Nanobody mutations at an interface with a Thioalbus denitrificans OmpA family protein

The surface covered by the starting nanobody, a 112-residue VHH, comprised several strands, a helix and neighbouring loops of an OmpA family protein from Thioalbus denitrificans, together with that target's N-terminal segment.

Target sequence: MPRDRLPPLHTVLFDFAEDQPSGAQLRALQRVAGDLEPGRCLVITGYTDDIGPRAYNDALAFRRAKDVADHLVEAGNDGRLFRVEGWGCQDYLASNEHREGRALNRRVEIRYAGPGPEGERQG

Starting binder: EVQLVESGGGLVQAGGSLRLSCVASGITISNDVMAWYRQPPGNERDWVATILDDNTAYADSVKGRFTVSRDNAKNTLYLQMNSLEPEDTATYYCWDYDYDIWGQGTLVTVSS

Structure prediction before any mutation:
């Protein structure tokens, strides 16, 4: 079944166990921050690969998403319109059996909220 | 109707090359996370490659031999397969992560 959420407008990649993106990832994020539609709700979702305990990875996923959200706020966007979440050890883009697959799984996805309940202004 | 249709499979001798295509209709795939998987006869579906914007990632067994790419003007995902080995024999499927849809597959048979 097709998904009912919008595709990510941007994805930030992270090195193993890091909750802060590299300089190149930050520069790309800053460009995105300047192009966001005002007044639109964002869903900012962190993810991990499958290495380590689930509880550790849930916390890491959330910290990644929060760091990205903080950068968007520092760039002048309204953080009241952000939903920040983290999901460790799930929703993989690639196989965790391979180093290159794990590298893509360590990420934060930024989406406009879809047309359903998530797409309406919150708050 | 939203569909992904693979093509380009066939019979090829070991050491040969094939290019698979996955044409999308009913959606635009230019910004989607897309992947190739394969299912060898009698086995489970295995990950082959993923493309995310300008980033690509490959299974260890195909790294350096296979290249995933896309052509946004043709709304098509490609898999260039070089130096094919009999172990590459499988049905190849494309997958759109963002819509969670699969194609019907194209059979690749690599003979010795």
């Amino acid at each position: 079944m097709p998904r009912d959420r919008l595709p990510p407008l941007h994805t930030v990649l992270f090195d193993f166990a890091e909750d802060q993106p590299s300089g190149a990832q930050l520069r790309a994020l800053q460009r995105v921050a300047g192009d966001l539609e005002p007044g639109r709700c964002l869903v900012i979702t962190g993810y991990t690969d499958d290495i380590g305990p689930r509880a550790y990875n849930d916390a890491l996923a959330f910290r990644r998403a929060k760091d990205v959200a903080d950068h968007l706020v520092e760039a002048g966007n309204d953080g009241r319109l952000f939903r920040v979440e983290g999901w460790g050890c799930q929703d993989y883009l690639a196989s965790n059996e391979h180093r290159e697959g794990r590298a893509l799984n360590r990420r934060v996805e930024i989406r406009y909220a879809g047309p359903g309940p998530e797409g309406e202004r919150q708050g | 109707e939203v569909q992904l249709v693979e093509s380009g499979g066939g019979l090829v001798q070991a050491g040969g090359s094939l290019r698979l295509s996955c044409v999308a209709s009913g959606i635009t795939i230019s910004n989607d996370v897309m992947a190739w998987y394969r299912q060898p006869p009698g086995n489970e579906r295995d990950w082959v490659a993923t493309i995310l914007d300008d980033n690509t990632a490959y299974a260890d067994s195909v790294k350096g031999r296979f290249t995933v790419s896309r052509d946004n003007a043709k709304n098509t995902l490609y898999l260039q397969m070089n130096s094919l080995e009999p172990e590459d024999t499988a049905t190849y499927y494309c997958w759109d992560y963002d819509y969670d849809i699969w194609g019907q597959g194209t059979l690749v048979t690599v003979s010795s």

All structures and binding changes were computed by a predictive model, and none was measured. Numbering is sequential along each chain and follows no antibody scheme. Every mutation was in the binder, and each variant was built on and compared with the baseline, the best design at that point.

1. A57->D changed a CDR2 alanine that rested against target helix residues E100 and L104. Predicted affinity was far lower than the baseline's. The variant could not be placed reliably, probably because a larger, acidic side chain crowded the helix and repelled E100.

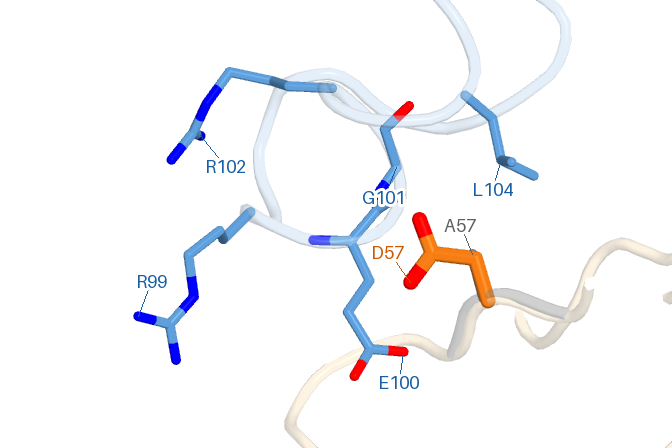
A57->D overlaid on the baseline pose, with the old side chain gray, the new one orange and target R99, E100, G101, R102 and L104 blue. In every panel, a dashed line is a polar contact in that particular model; some don't hold up in repeat predictions, and the text doesn't count them.

2. D53->Q replaced a CDR2 aspartate that had no persistent target contact. The mutation was predicted to be beneficial and entered the baseline. Q53 only grazed target strand residues L9, H10 and T11, while binder Y97 lost its hydrogen bond to target E109. Removing the charge may have helped, but the contacts did not explain the gain.

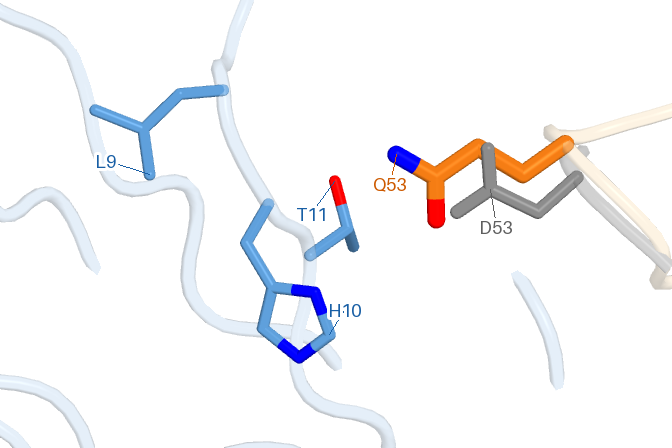
D53->Q with target L9, H10 and T11.

3. T50->V altered a CDR2 threonine that hydrogen-bonded to the backbone of target L93 and packed against L104. This binder was expected to engage the target far less tightly than the baseline. No dependable pose emerged. Valine matches threonine in shape but lacks its hydroxyl, suggesting that the hydrogen bond mattered.

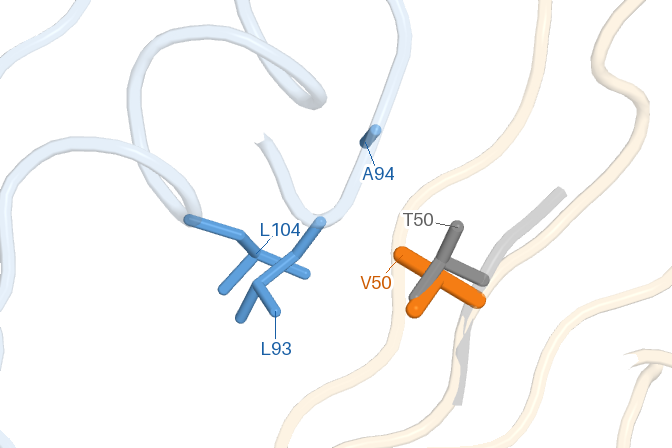
T50->V overlaid on the baseline pose, with target L93, A94 and L104.

4. A59->H enlarged a CDR2 residue lying against target loop residue H98. The prediction was for essentially unchanged binding, and the baseline was kept. H59 preserved the packing and added a hydrogen bond to H98, perhaps offset by binder Y99 losing contact with target P2.

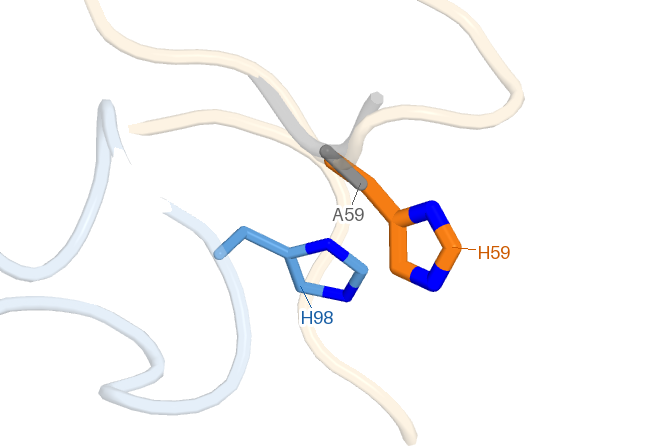
A59->H with target H98.

5. A57->S added a hydroxyl to the CDR2 alanine facing target E100 and L104. Compared with the baseline, the variant showed a large loss of predicted affinity. S57 touched the same residues, but the binder shifted. As with aspartate, the site seemed to accommodate extra size or polarity poorly.

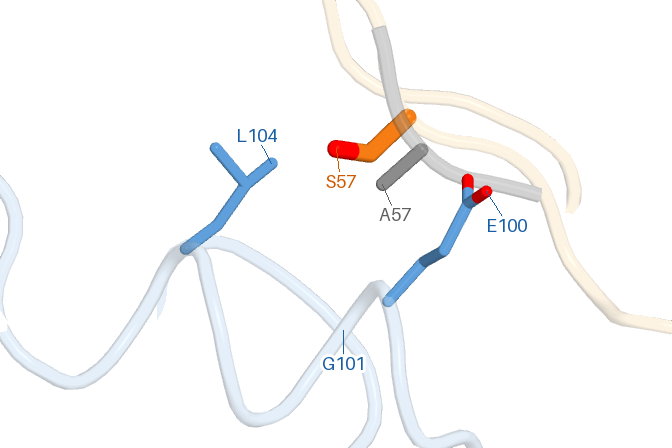
A57->S with target E100, G101 and L104.

6. Y58->N + D100->E changed a CDR2 tyrosine, whose backbone hydrogen-bonded to target E100, and a CDR3 aspartate that lay against target R3. The pair sharply reduced modelled binding. N58 kept the backbone bond, but the new glutamate made no lasting contact, and binder Y97 lost its packing with target R3 and hydrogen bond to R5. A looser hold on the N-terminal segment was a plausible cause, though neither mutation was isolated.

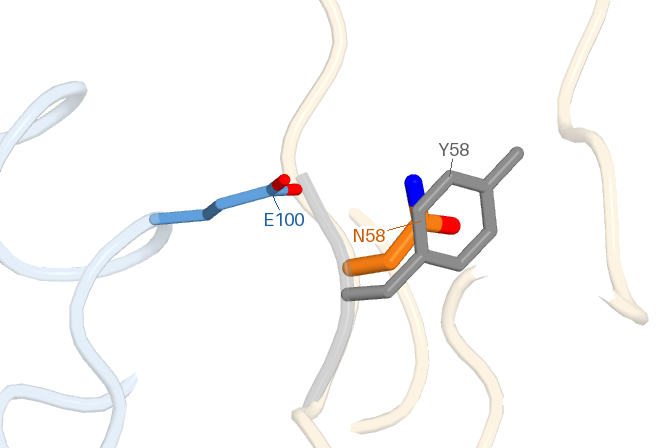
Y58->N with target E100.

7. T50->L replaced the CDR2 threonine that bridged the target's L93 backbone and L104. Computed affinity fell far below the baseline's. The binder's placement became uncertain. Leucine could not supply the side-chain hydrogen bond, and greater hydrophobicity apparently did not compensate.

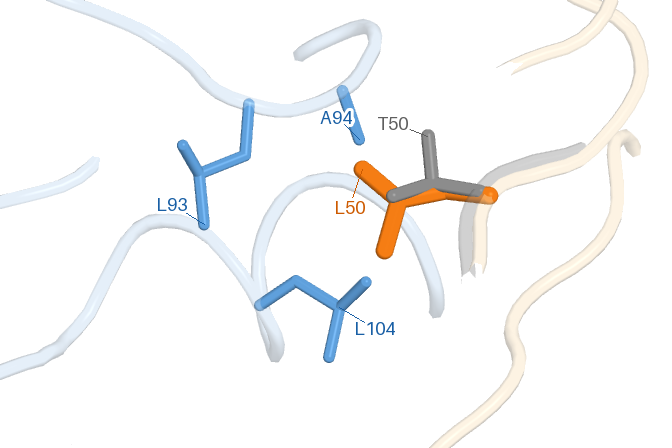
T50->L overlaid on the baseline pose, with target L93, A94 and L104.

8. T28->S + Y99->H altered a CDR1 threonine without a consistent target partner and a CDR3 tyrosine resting on target P2. The combination was predicted to be harmful. S28 remained unengaged and H99 merely brushed target M1, P2 and R3, although binder D100 gained packing and a hydrogen bond with M1. Weaker packing of the ring against proline may have outweighed these additions.

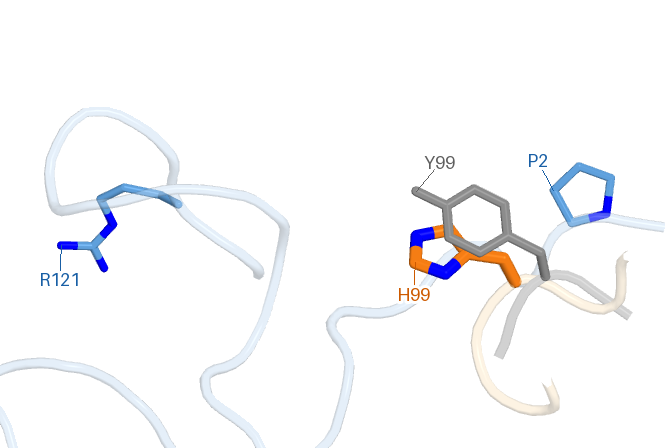
Y99->H with target P2 and R121.

9. D98->N neutralized a CDR3 aspartate in marginal contact with target R3, P7 and P8. The variant was expected to bind about as tightly as the baseline and was not carried forward. N98 settled against target P7 while binder Y99 left target P2, possibly an even exchange.

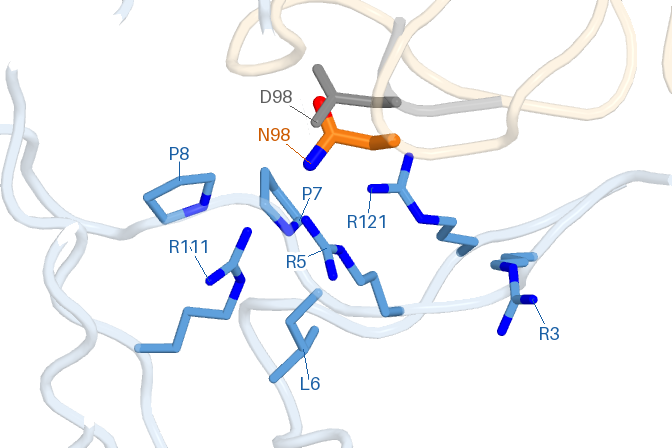
D98->N with target R3, P7, P8, R111 and their neighbours.

10. Y58->D + Y99->W changed the CDR2 tyrosine bonded through its backbone to target E100 and the CDR3 tyrosine on target P2. The prediction indicated greatly reduced binding. No reliable complex was obtained. Repulsion from target E100 or the bulk of tryptophan could have been responsible, but their effects could not be separated.

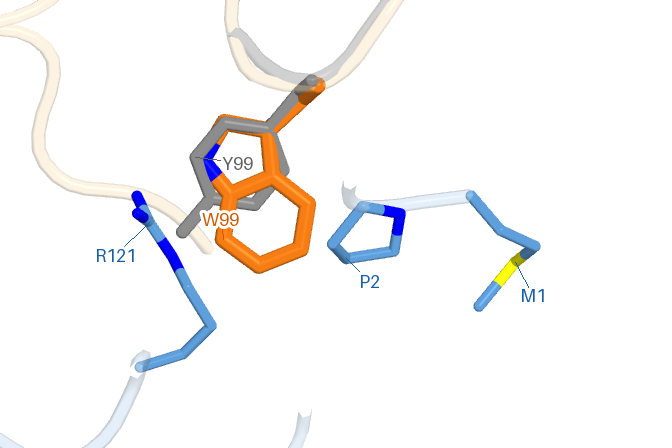
Y99->W overlaid on the baseline pose, with target M1, P2 and R121.

11. V33->I lengthened a CDR1 valine that packed against target loop residue L93. Relative to the baseline, the binder showed a large loss of computed affinity. It had no well-defined pose, suggesting that the space beside L93 could not take even one more carbon.

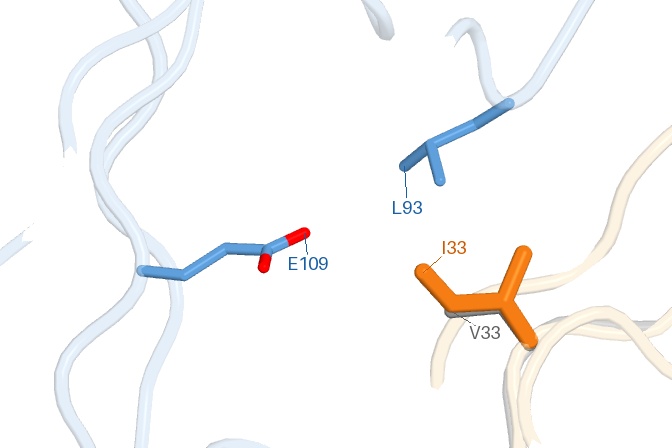
V33->I overlaid on the baseline pose, with target L93 and E109.

12. T50->D put a charge at the CDR2 position that bonded to the target's L93 backbone and touched L104. The mutation strongly reduced predicted binding. The pose was unresolved. Aspartate is polar but, when ionized, cannot donate a hydrogen bond as threonine can, and burying its charge was probably costly.

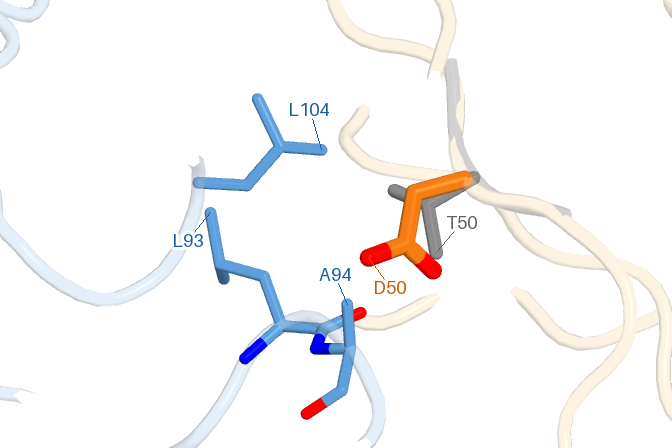
T50->D overlaid on the baseline pose, with target L93, A94 and L104.

13. Y99->H, now alone, replaced the CDR3 tyrosine that lay on target P2. Predicted affinity was lower than the baseline's. H99 held no stable contact, consistent with a smaller, more polar ring packing less well there. This mutation could therefore account for the decline in variant 8.

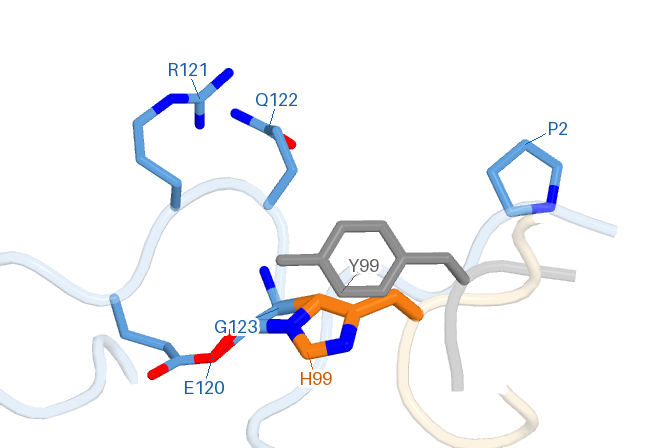
Y99->H with target P2 and E120 through G123.

14. A57->V introduced branching at the CDR2 alanine against target E100 and L104. The change was predicted to be very harmful. V57 kept both partners, and binder T50 and Y97 gained contacts with target L93 and E109, respectively. However, the backbone hydrogen bonds from binder Y58 to target E100 and from binder D60 to target H98 disappeared, as did binder A59's packing on H98. The added bulk probably pushed this stretch away from the target.

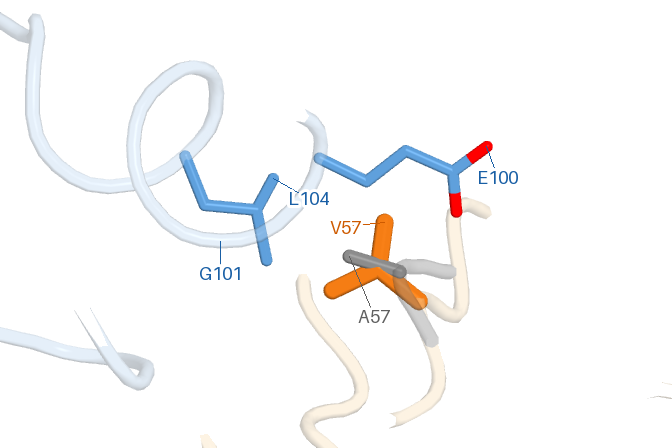
A57->V with target E100, G101 and L104.

15. T50->Y substituted an aromatic residue for the CDR2 threonine contacting target L104 and the L93 backbone. The binder was modelled as engaging the target much less tightly than the baseline. No trustworthy arrangement was found. Tyrosine has a hydroxyl, but its ring presumably carried that group too far out to reproduce threonine's bond.

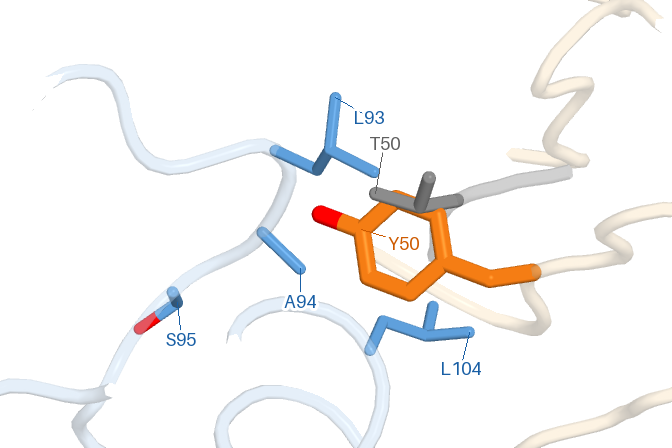
T50->Y overlaid on the baseline pose, with target L93, A94, S95 and L104.

16. A59->H + Y99->L changed the CDR2 alanine on target H98 and the CDR3 tyrosine on target P2. The prediction was for enhanced binding, and both mutations joined the baseline. H59 packed against and hydrogen-bonded to H98, L99 formed a backbone-to-backbone hydrogen bond with target R3, and binder Y97 regained its bond to target E109. Since A59->H alone had been neutral, leucine likely supplied the gain, by itself or together with H59, perhaps by letting CDR3 settle differently.

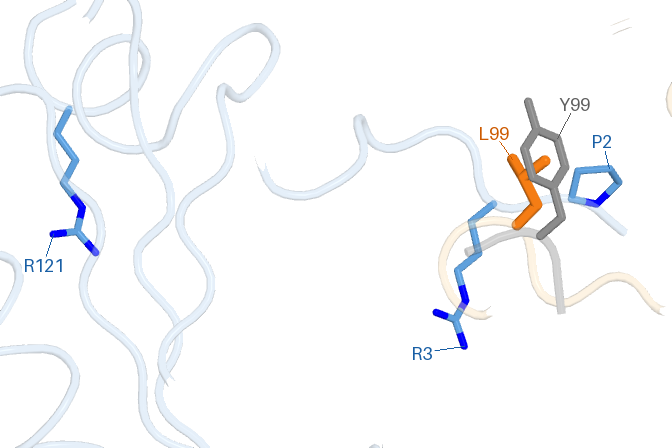
Y99->L with target P2, R3 and R121.

17. Y97->N shortened a CDR3 residue that packed against target L93, hydrogen-bonded to target strand residues R107 and E109, and bonded through its backbone to target R3. Against the baseline, the variant showed a large loss of predicted affinity. Its position on the target was indeterminate. Asparagine was probably too short to cover L93 and reach the strand.

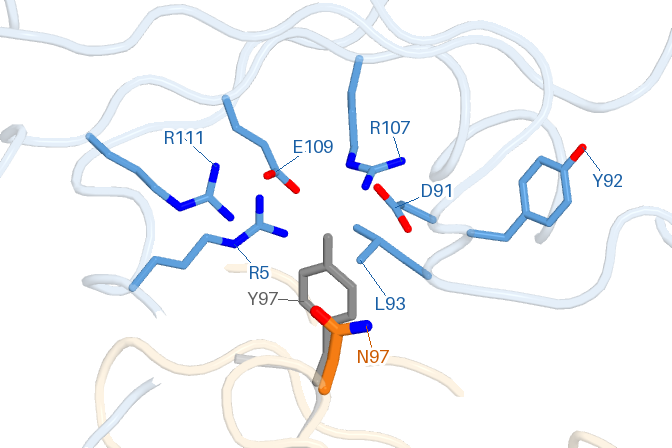
Y97->N overlaid on the baseline pose, with target residues including D91, L93, R107 and E109.

18. V33->T exchanged a methyl for a hydroxyl in the CDR1 residue against target L93. The mutation boosted predicted binding and was retained. T33 stayed on L93, which binder T50 now also packed against. Target R3 gained a salt bridge with binder D32 and packing with binder L99, but lost its bond to the backbone of binder Y97. Unlike isoleucine, threonine preserved valine's size, and its polarity may have allowed nearby loops to adjust.

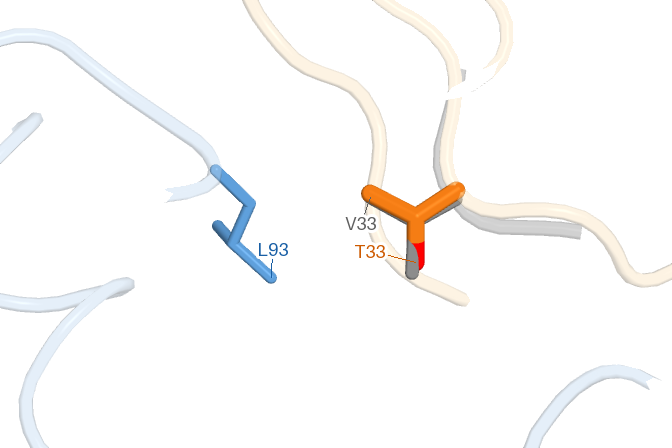
V33->T with target L93.

The best design overall carried V33->T + D53->Q + A59->H + Y99->L. Its interface was modelled with confidence, and its predicted binding was far better than that of the starting nanobody.

Final binder: EVQLVESGGGLVQAGGSLRLSCVASGITISNDTMAWYRQPPGNERDWVATILQDNTAYHDSVKGRFTVSRDNAKNTLYLQMNSLEPEDTATYYCWDYDLDIWGQGTLVTVSS

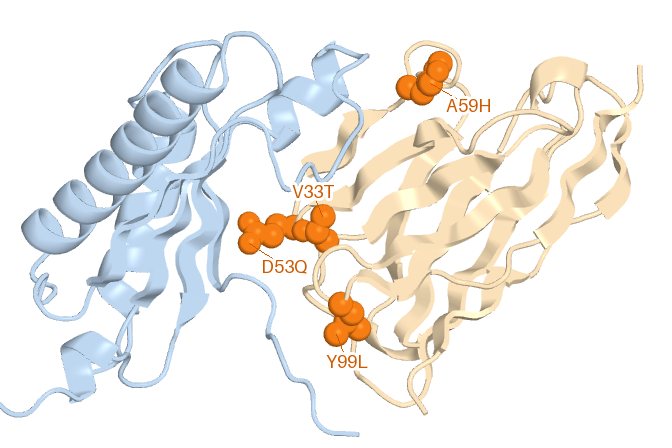
The whole final complex, with the target pale blue, the binder pale orange and side chains differing from the start as orange spheres.

For this target, the predictions favored a close fit around L93 and the helix bearing E100 and L104. On the binder, that meant threonine at 50 to bond to the target backbone, alanine at 57 against the helix, a compact residue at 33, preferably threonine, and tyrosine at 97 to span target L93 and R107. Binder framework residues W47, D60 and K63 also contacted the target around H98 and E100, but were never varied.

Toward the edges, the predictions preferred glutamine to aspartate at binder position 53 and favored leucine at 99 alongside histidine at 59, while accepting aspartate or asparagine at 98. They argued against histidine at 99, shortening Y97, replacing T50, and adding bulk at 33 or 57. Both variants that replaced Y58 also fared poorly, although each carried a second mutation.